Side-chain replacements in a minibinder against a TetR family regulator

The target is a TetR family transcriptional regulator from Actinomycetes.

Target sequence: MTSAGRPKLRADAERNRDQILAAARKVFALDGPDAPLETIARTAGVGIGTLYRRFPDRETLVRAVARETLAAVLTDLRAAAAEEPAAWDAIVRLLSRSLPRQAGAQLLLFSPRAREILQDDPETAGIQQELITQLDALVQAAQFEGTLRTDVTAGDIVYCYSLILRHPAAVPELAALAFERTATLMVDGLRAQPGSRLPGRPVTGEDLKYG

Starting minibinder: SPEAEFQLSKIALLTNFFTKAYARFLAKKRRRDDNGDGGDQEDADRATIRAFDDALRELAEIRAYYLQVLEDDANQ

In silico complex, binder last:
């Protein structure tokens, strides 16, 4: 097999990696970062040996899922920023449409176990820094436009969103309804409200690092 | 420098939205002026124009600074 065969073999290997990651996102969203790796392999349609050759341990797999989840959020943020006419519209789109589609995988990022694994991963830290920087720029632009309240930062938004992700619900239909309603309340509370003041100082991106 | 790249990315986003917002403001002001409704808004409009001009000028200065930082890093 010459050079003509190498692109096909790489495409098959990348497909297996993508299948494992998609299965891992689903399984970790349902069962947490300690879910059995055998369950992930079965869900992906690969042997457990194939999974271990791609991801030598649980932590490597959790890091890969986290990086892809964060990269997807960053892609959505950039699309909103490019396509929406005003910064407020971009923030609303991100919180009301873009992020909810991936909420299950995002919940992994805020679990205490996953945070232990991710705290020492420079690649994850880099994507997180870019996300908070871009979100803070959106917040500043919306505050300048007069549409977003002036007493918040990106850290407040991330923190509040993390609480909404953790909303307990007994059944999937209630979970979706409650998520949509609380996200809407959050968006409404972010609007500029002359004469209204939040207590204390804003929560910042630096506060959320806790490393 | 990763920090310079993060700052340039932030500046690009801010510049994009400030430019869009300024264009919308100027279009709205022109409509008011064409309709003869603009007199009561004159001081507010002037303040808004100054704010946009100041913000865009500051962003350009910060951008130039971080572009120089990246150029200096590349010459290492």
């Amino acid at each position: 097999m010459t050079s003509a065969g190498r692109p096909k073999l790489r495409a098959d290997a990348e497909r297996n990696r993508d299948q494992i990651l998609a299965a891992a996102r689903k399984v970790f969203a349902l069962d947490g970062p300690d879910a059995p790796l055998e369950t992930i392999a079965r869900t992906a349609g690969v042997g457990i040996g194939t999974l271990y050759r791609r991801f030598p341990d649980r932590e490597t797999l959790v890091r890969a899922v986290a990086r892809e989840t964060l990269a997807a959020v960053l892609t959505d943020l950039r699309a909103a920023a490019a396509e929406e006419p005003a910064a407020w519209d971009a923030i609303v789109r991100l919180l009301s449409r873009s992020l909810p589609r991936q909420a299950g995988a995002q919940l992994l990022l805020f679990s205490p176990r996953a945070r232990e694994i991710l705290q020492d991963d420079p690649e994850t830290a880099g994507i997180q820094q870019e996300l908070i920087t871009q979100l803070d720029a959106l917040v500043q632009a919306a505050q300048f436009e007069g549409t977003l309240r002036t007493d918040v930062t990106a850290g407040d938004i991330v923190y509040c969103y993390s609480l909404i992700l953790r909303h307990p619900a007994a059944v999937p239909e209630l979970a979706a309804l409650a998520f949509e309603r609380t996200a809407t309340l959050m968006v409404d509370g972010l609007r500029a409200q002359p004469g209204s003041r939040l207590p204390g100082r804003p929560v910042t991106g630096e506060d959320l690092k806790y490393g | 420098s990763p920090e310079a790249e993060f700052q340039l990315s932030k500046i690009a986003l801010l510049t994009n939205f400030f430019t869009k917002a300024y264009a919308r403001f100027l279009a709205k002001k022109r409509r008011r002026d064409d309709n003869g409704d603009g007199g009561d808004q004159e001081d507010a409009d002037r303040a808004t124009i100054r704010a946009f001009d100041d913000a865009l000028r500051e962003l350009a200065e910060i951008r130039a600074y971080y572009l120089q930082v990246l150029e200096d890093d590349a010459n290492q």

All structures and outcomes described here come from computation, and none has been measured experimentally.

The first variant is A51R, in the binder's second helix, where Ala51 has no steady contact with the target. Predicted affinity increases sharply. Arg51 lies against target Phe144 and hydrogen-bonds to its backbone, apparently spanning a gap that alanine cannot. This variant becomes the current lead.

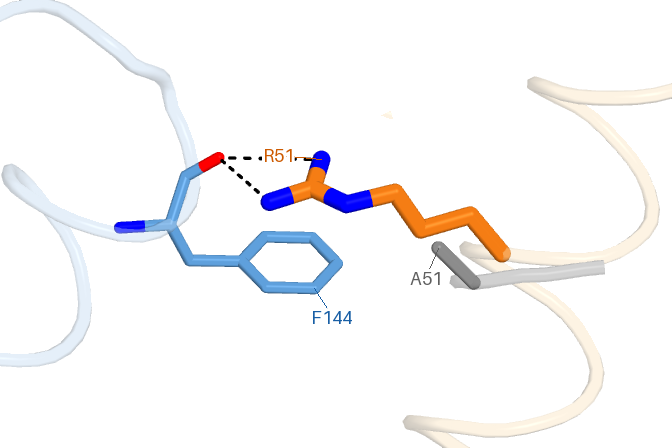
A51R beside target Phe144, with the old side chain gray, the new one orange and target residues blue. Throughout, dashed lines are the polar contacts of just the one model drawn; some don't hold up in repeat predictions, and the text doesn't count them.

One turn along, A55Y replaces an alanine that also touches target Phe144. The modelled interface deteriorates badly. Tyr55 still meets Phe144, but among several shifts, binder Arg51 loses its hydrogen bond and binder Leu14 leaves target Gln140. The ring probably crowds a spot that suits a methyl group.

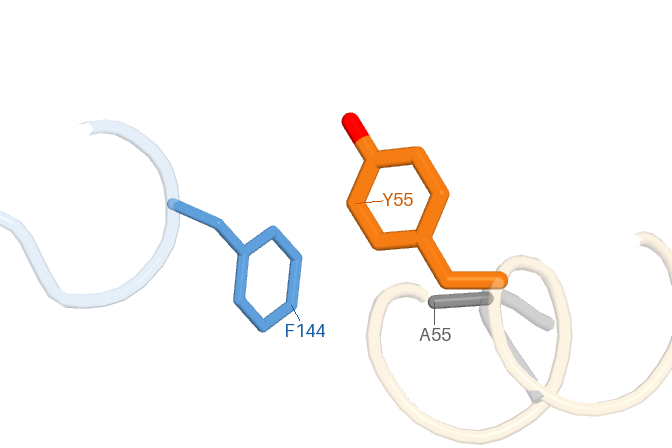
A55Y with target Phe144.

F17S alters the first helix, where binder Phe17 sits among target Ala81, Pro85, Ala86, Ala87, Leu138 and Ala141. The result is a large predicted loss, and the binder can no longer be placed reliably. Serine is presumably too small and polar to fill this hydrophobic hollow.

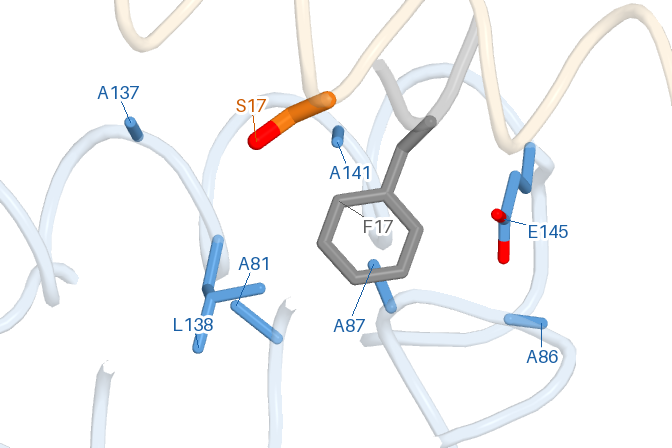
F17S with target Ala81, Ala86, Ala87, Leu138 and Ala141.

Next door, F18W enlarges a binder ring that rests on target Ala141 and Phe144. This is expected to reduce affinity considerably. Trp18 keeps only the Phe144 contact, and the indole may be too bulky to settle here.

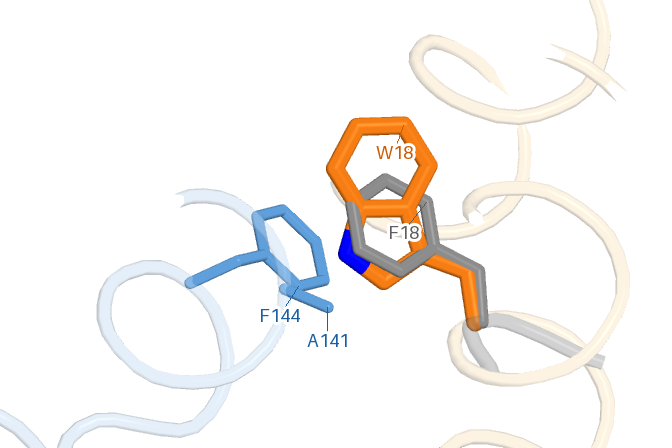
F18W with target Ala141 and Phe144.

L13Y replaces a first-helix leucine nestled against target Ala81, Gln134, Ala137 and Leu138. Predicted affinity decreases steeply, and no dependable binding mode emerges. A long, rigid ring with a polar tip likely does not fit this mostly nonpolar recess.

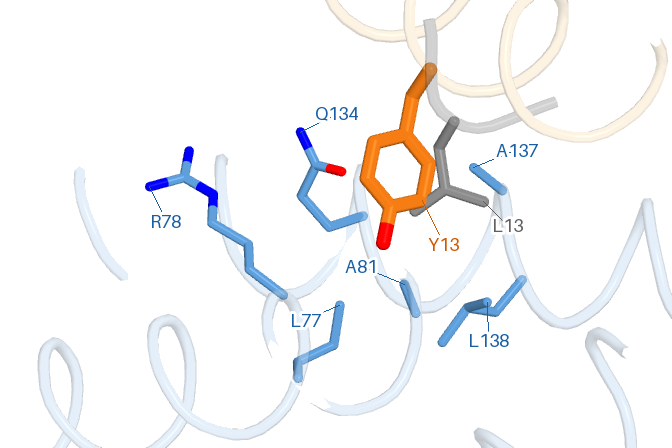
L13Y with target Leu77, Ala81, Gln134, Ala137 and Leu138.

K10F changes binder Lys10, which in the current lead forms a salt bridge with target Asp136 and touches Ala137. The modelled interface deteriorates. Phe10 spreads over target Thr133, Asp136, Ala137 and Gln140, but wider packing on this rather polar patch seems not to repay the lost charge pair.

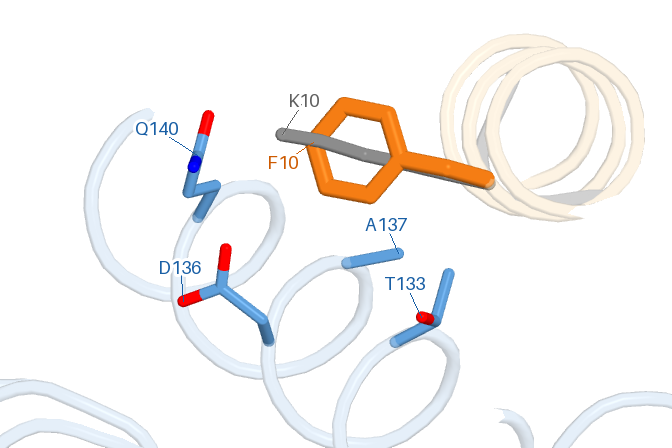
K10F with target Thr133, Asp136, Ala137 and Gln140.

K20E reverses the charge of binder Lys20, which hydrogen-bonds to the backbone of target Ala81 and Glu84 and leans on Pro85. A large predicted loss follows, leaving the binder's position uncertain. Glutamate cannot donate hydrogen bonds to the carbonyls where this target helix runs into a loop, and Glu84 may also repel it.

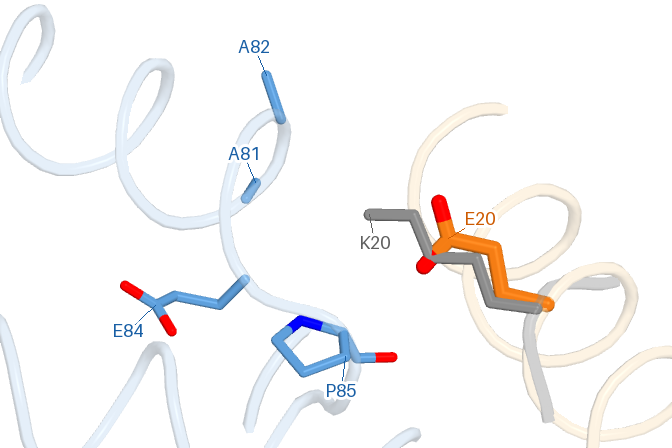
K20E laid onto the earlier design's pose, with target Ala81, Ala82, Glu84 and Pro85.

F18H returns to the binder phenylalanine over target Ala141 and Phe144. The modelled interface improves. His18 stays on Phe144, while target Glu145 gains packing from binder Ala21 and a salt bridge from binder Arg24. A more polar ring may suit this edge of the site. The current lead now carries A51R + F18H.

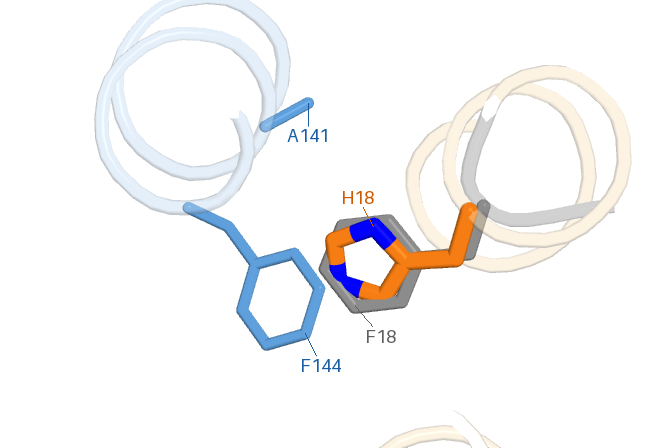
F18H with target Ala141 and Phe144.

Near the binder's N-terminus, F6L replaces a ring lying on target Gln129 and Glu130. Predicted affinity increases. Leu6 has the same partners, and binder Ser9 loses a hydrogen bond to Glu130, so the contacts do not explain the gain. F6L joins the current lead.

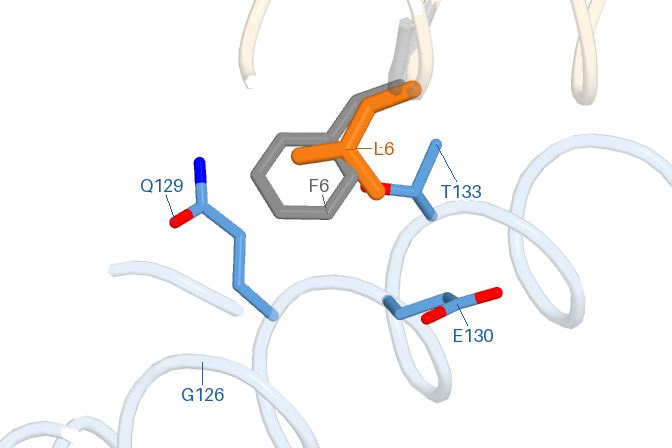
F6L with target Gly126, Gln129, Glu130 and Thr133.

The next variant combines L14M + F17V + F52M. Binder Leu14 touches target Ala137, Gln140 and Ala141, binder Phe17 fills its hollow, and Phe52, on the binder's second helix, contacts target Phe144. Together the replacements are expected to reduce affinity greatly. No trustworthy complex is obtained, and the loss cannot be divided among them from this variant alone.

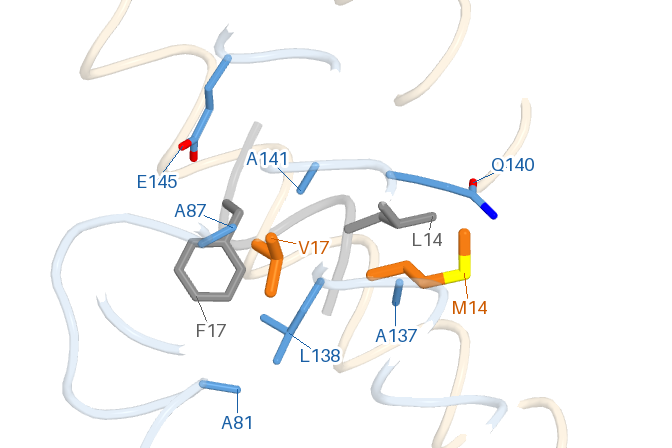
L14M + F17V with target Ala81, Ala87, Ala137, Leu138, Gln140 and Ala141.

F17V by itself removes the binder ring from among target Ala81, Ala86, Ala87, Leu138 and Ala141. Predicted affinity decreases sharply. Val17 reaches only Ala87 and Ala141, and although some contacts appear elsewhere, binder Leu14 and Lys20 both lose packing. With the serine result, this suggests that the hollow needs bulk as well as hydrophobicity. F17V could also be enough to account for the preceding loss.

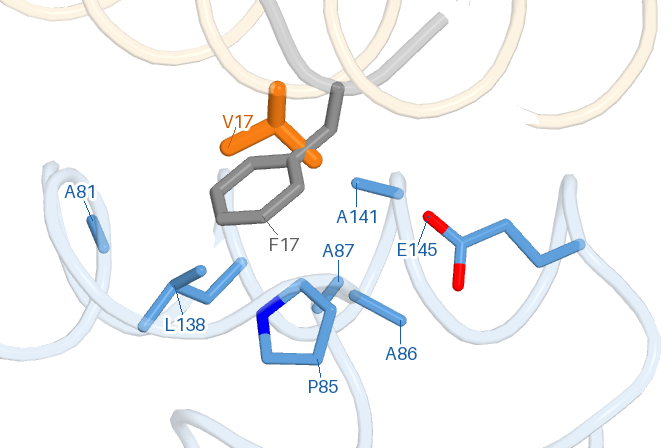
F17V with target Ala81, Ala86, Ala87, Leu138 and Ala141.

L13F puts a phenyl ring where binder Leu13 meets target Ala81, Gln134, Ala137 and Leu138. The modelled interface deteriorates severely, with no convincing docked arrangement. Since phenylalanine fares like tyrosine, the ring's size and shape are a likelier cause than the hydroxyl.

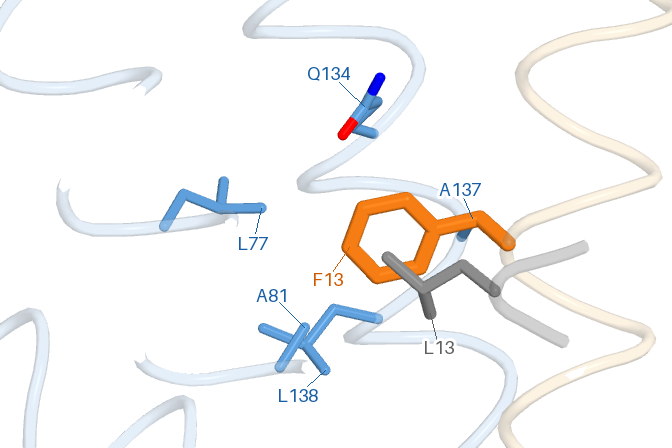
L13F with target Leu77, Ala81, Gln134, Ala137 and Leu138.

H18Y exchanges the binder histidine resting on target Phe144. Predicted affinity is essentially unchanged, and the current lead keeps His18. Tyr18 touches both Ala141 and Phe144, perhaps offset by binder Ala21 parting from target Glu145. Tyrosine is larger than phenylalanine, so smallness alone is unlikely to explain histidine's earlier gain. A single ring bearing a polar group may be what matters.

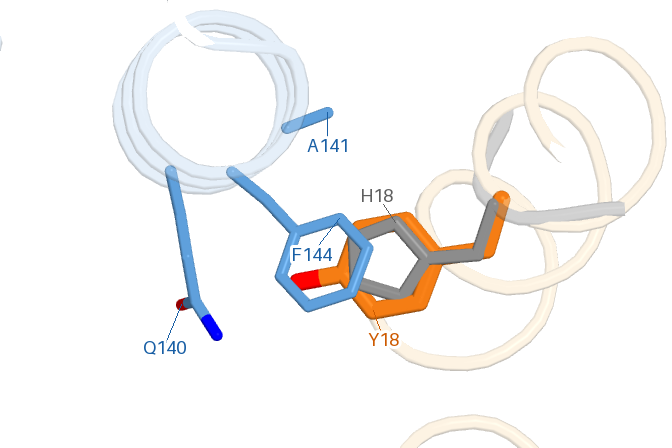
H18Y with target Gln140, Ala141 and Phe144.

A55Y is now made in a lead that includes His18 and Leu6, with binder Ala55 still against target Phe144. It gives a predicted loss, milder than before. Tyr55 contacts Phe144 and nothing else changes, so crowding remains plausible, though the contacts give no direct sign of it.

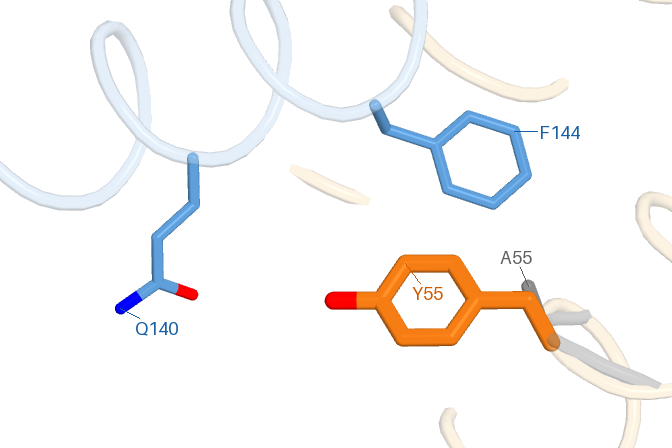
A55Y with target Gln140 and Phe144.

A21Y enlarges the first-helix alanine that touches target Glu145. This is expected to reduce affinity substantially, and the model finds no reliable way to seat the binder. The two proteins probably approach too closely here to admit a ring.

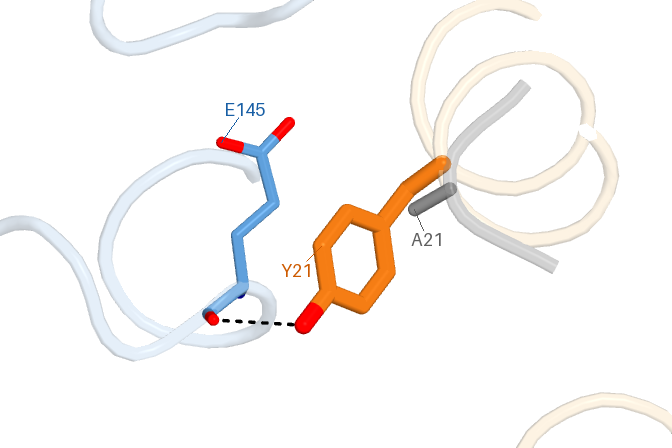
A21Y with target Glu145.

P2F + L13I + I62A involves both binder helices. Pro2 and Ile62 have no steady target contacts, while Leu13 touches target Ala81, Gln134, Ala137 and Leu138. The combination is expected to enhance affinity and becomes the current lead. Phe2 lies across target Gly126, Gln129 and Glu130, Ile13 keeps all of leucine's partners except Ala81, and Ala62 stays out of the interface. Binder Leu6 also reaches target Thr133, whereas binder Ser9 loses its hydrogen bond to target Gln134 and binder Arg24 leaves target Ala86. A ring covering the open surface at a glycine could usefully lengthen the interface, but none of these replacements is tested alone, so the gain belongs to the set.

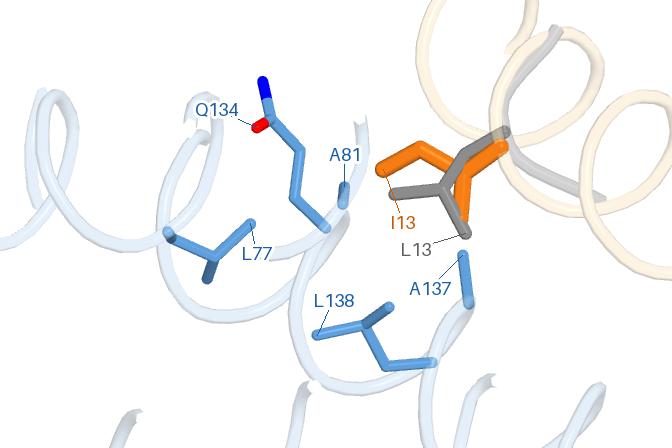
L13I with target Leu77, Ala81, Gln134, Ala137 and Leu138.

This variant is the best overall. It carries P2F + F6L + L13I + F18H + A51R + I62A, with a confidently modelled interface and a large predicted gain over the start.

Final sequence: SFEAELQLSKIAILTNFHTKAYARFLAKKRRRDDNGDGGDQEDADRATIRRFDDALRELAEARAYYLQVLEDDANQ

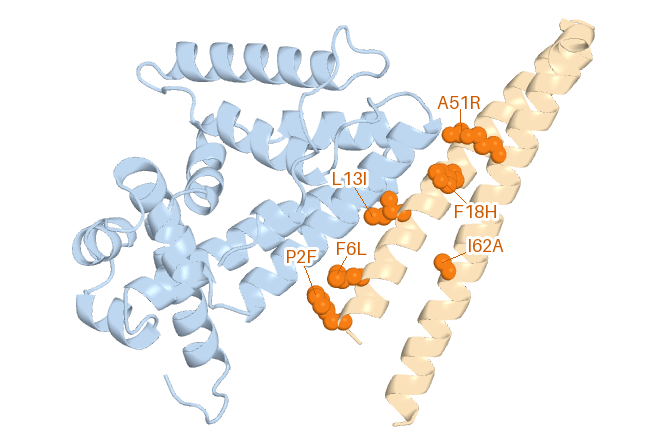
The whole final complex, with the target pale blue, the binder pale orange and side chains that differ from the start as orange spheres.

The predictions favor a binder that lays the nonpolar face of its first helix on the alanine-rich surface around target Ala81, Ala137, Leu138 and Ala141. At the center they call for a large hydrophobic side chain at binder position 17, here phenylalanine, and a branched aliphatic one at 13, with Leu14 alongside. Toward target Gln129 and Glu130, leucine is preferred to phenylalanine at binder position 6, and Phe2 may add useful packing.

Around this core, the favored design offers hydrogen-bond donors to the target's backbone: binder Asn16 to Ala81, Lys20 to Glu84, Arg24 to Pro85 and Arg51 to Phe144. Arg24 also pairs with target Glu145. Target Phe144 is enclosed by binder Arg51, Phe52, Ala55 and the ring at position 18, where histidine and tyrosine do about equally well. On the binder, the predictions argue against shrinking Phe17, making position 20 acidic, placing tryptophan at 18, or introducing aromatic rings at 10, 13, 21 or 55.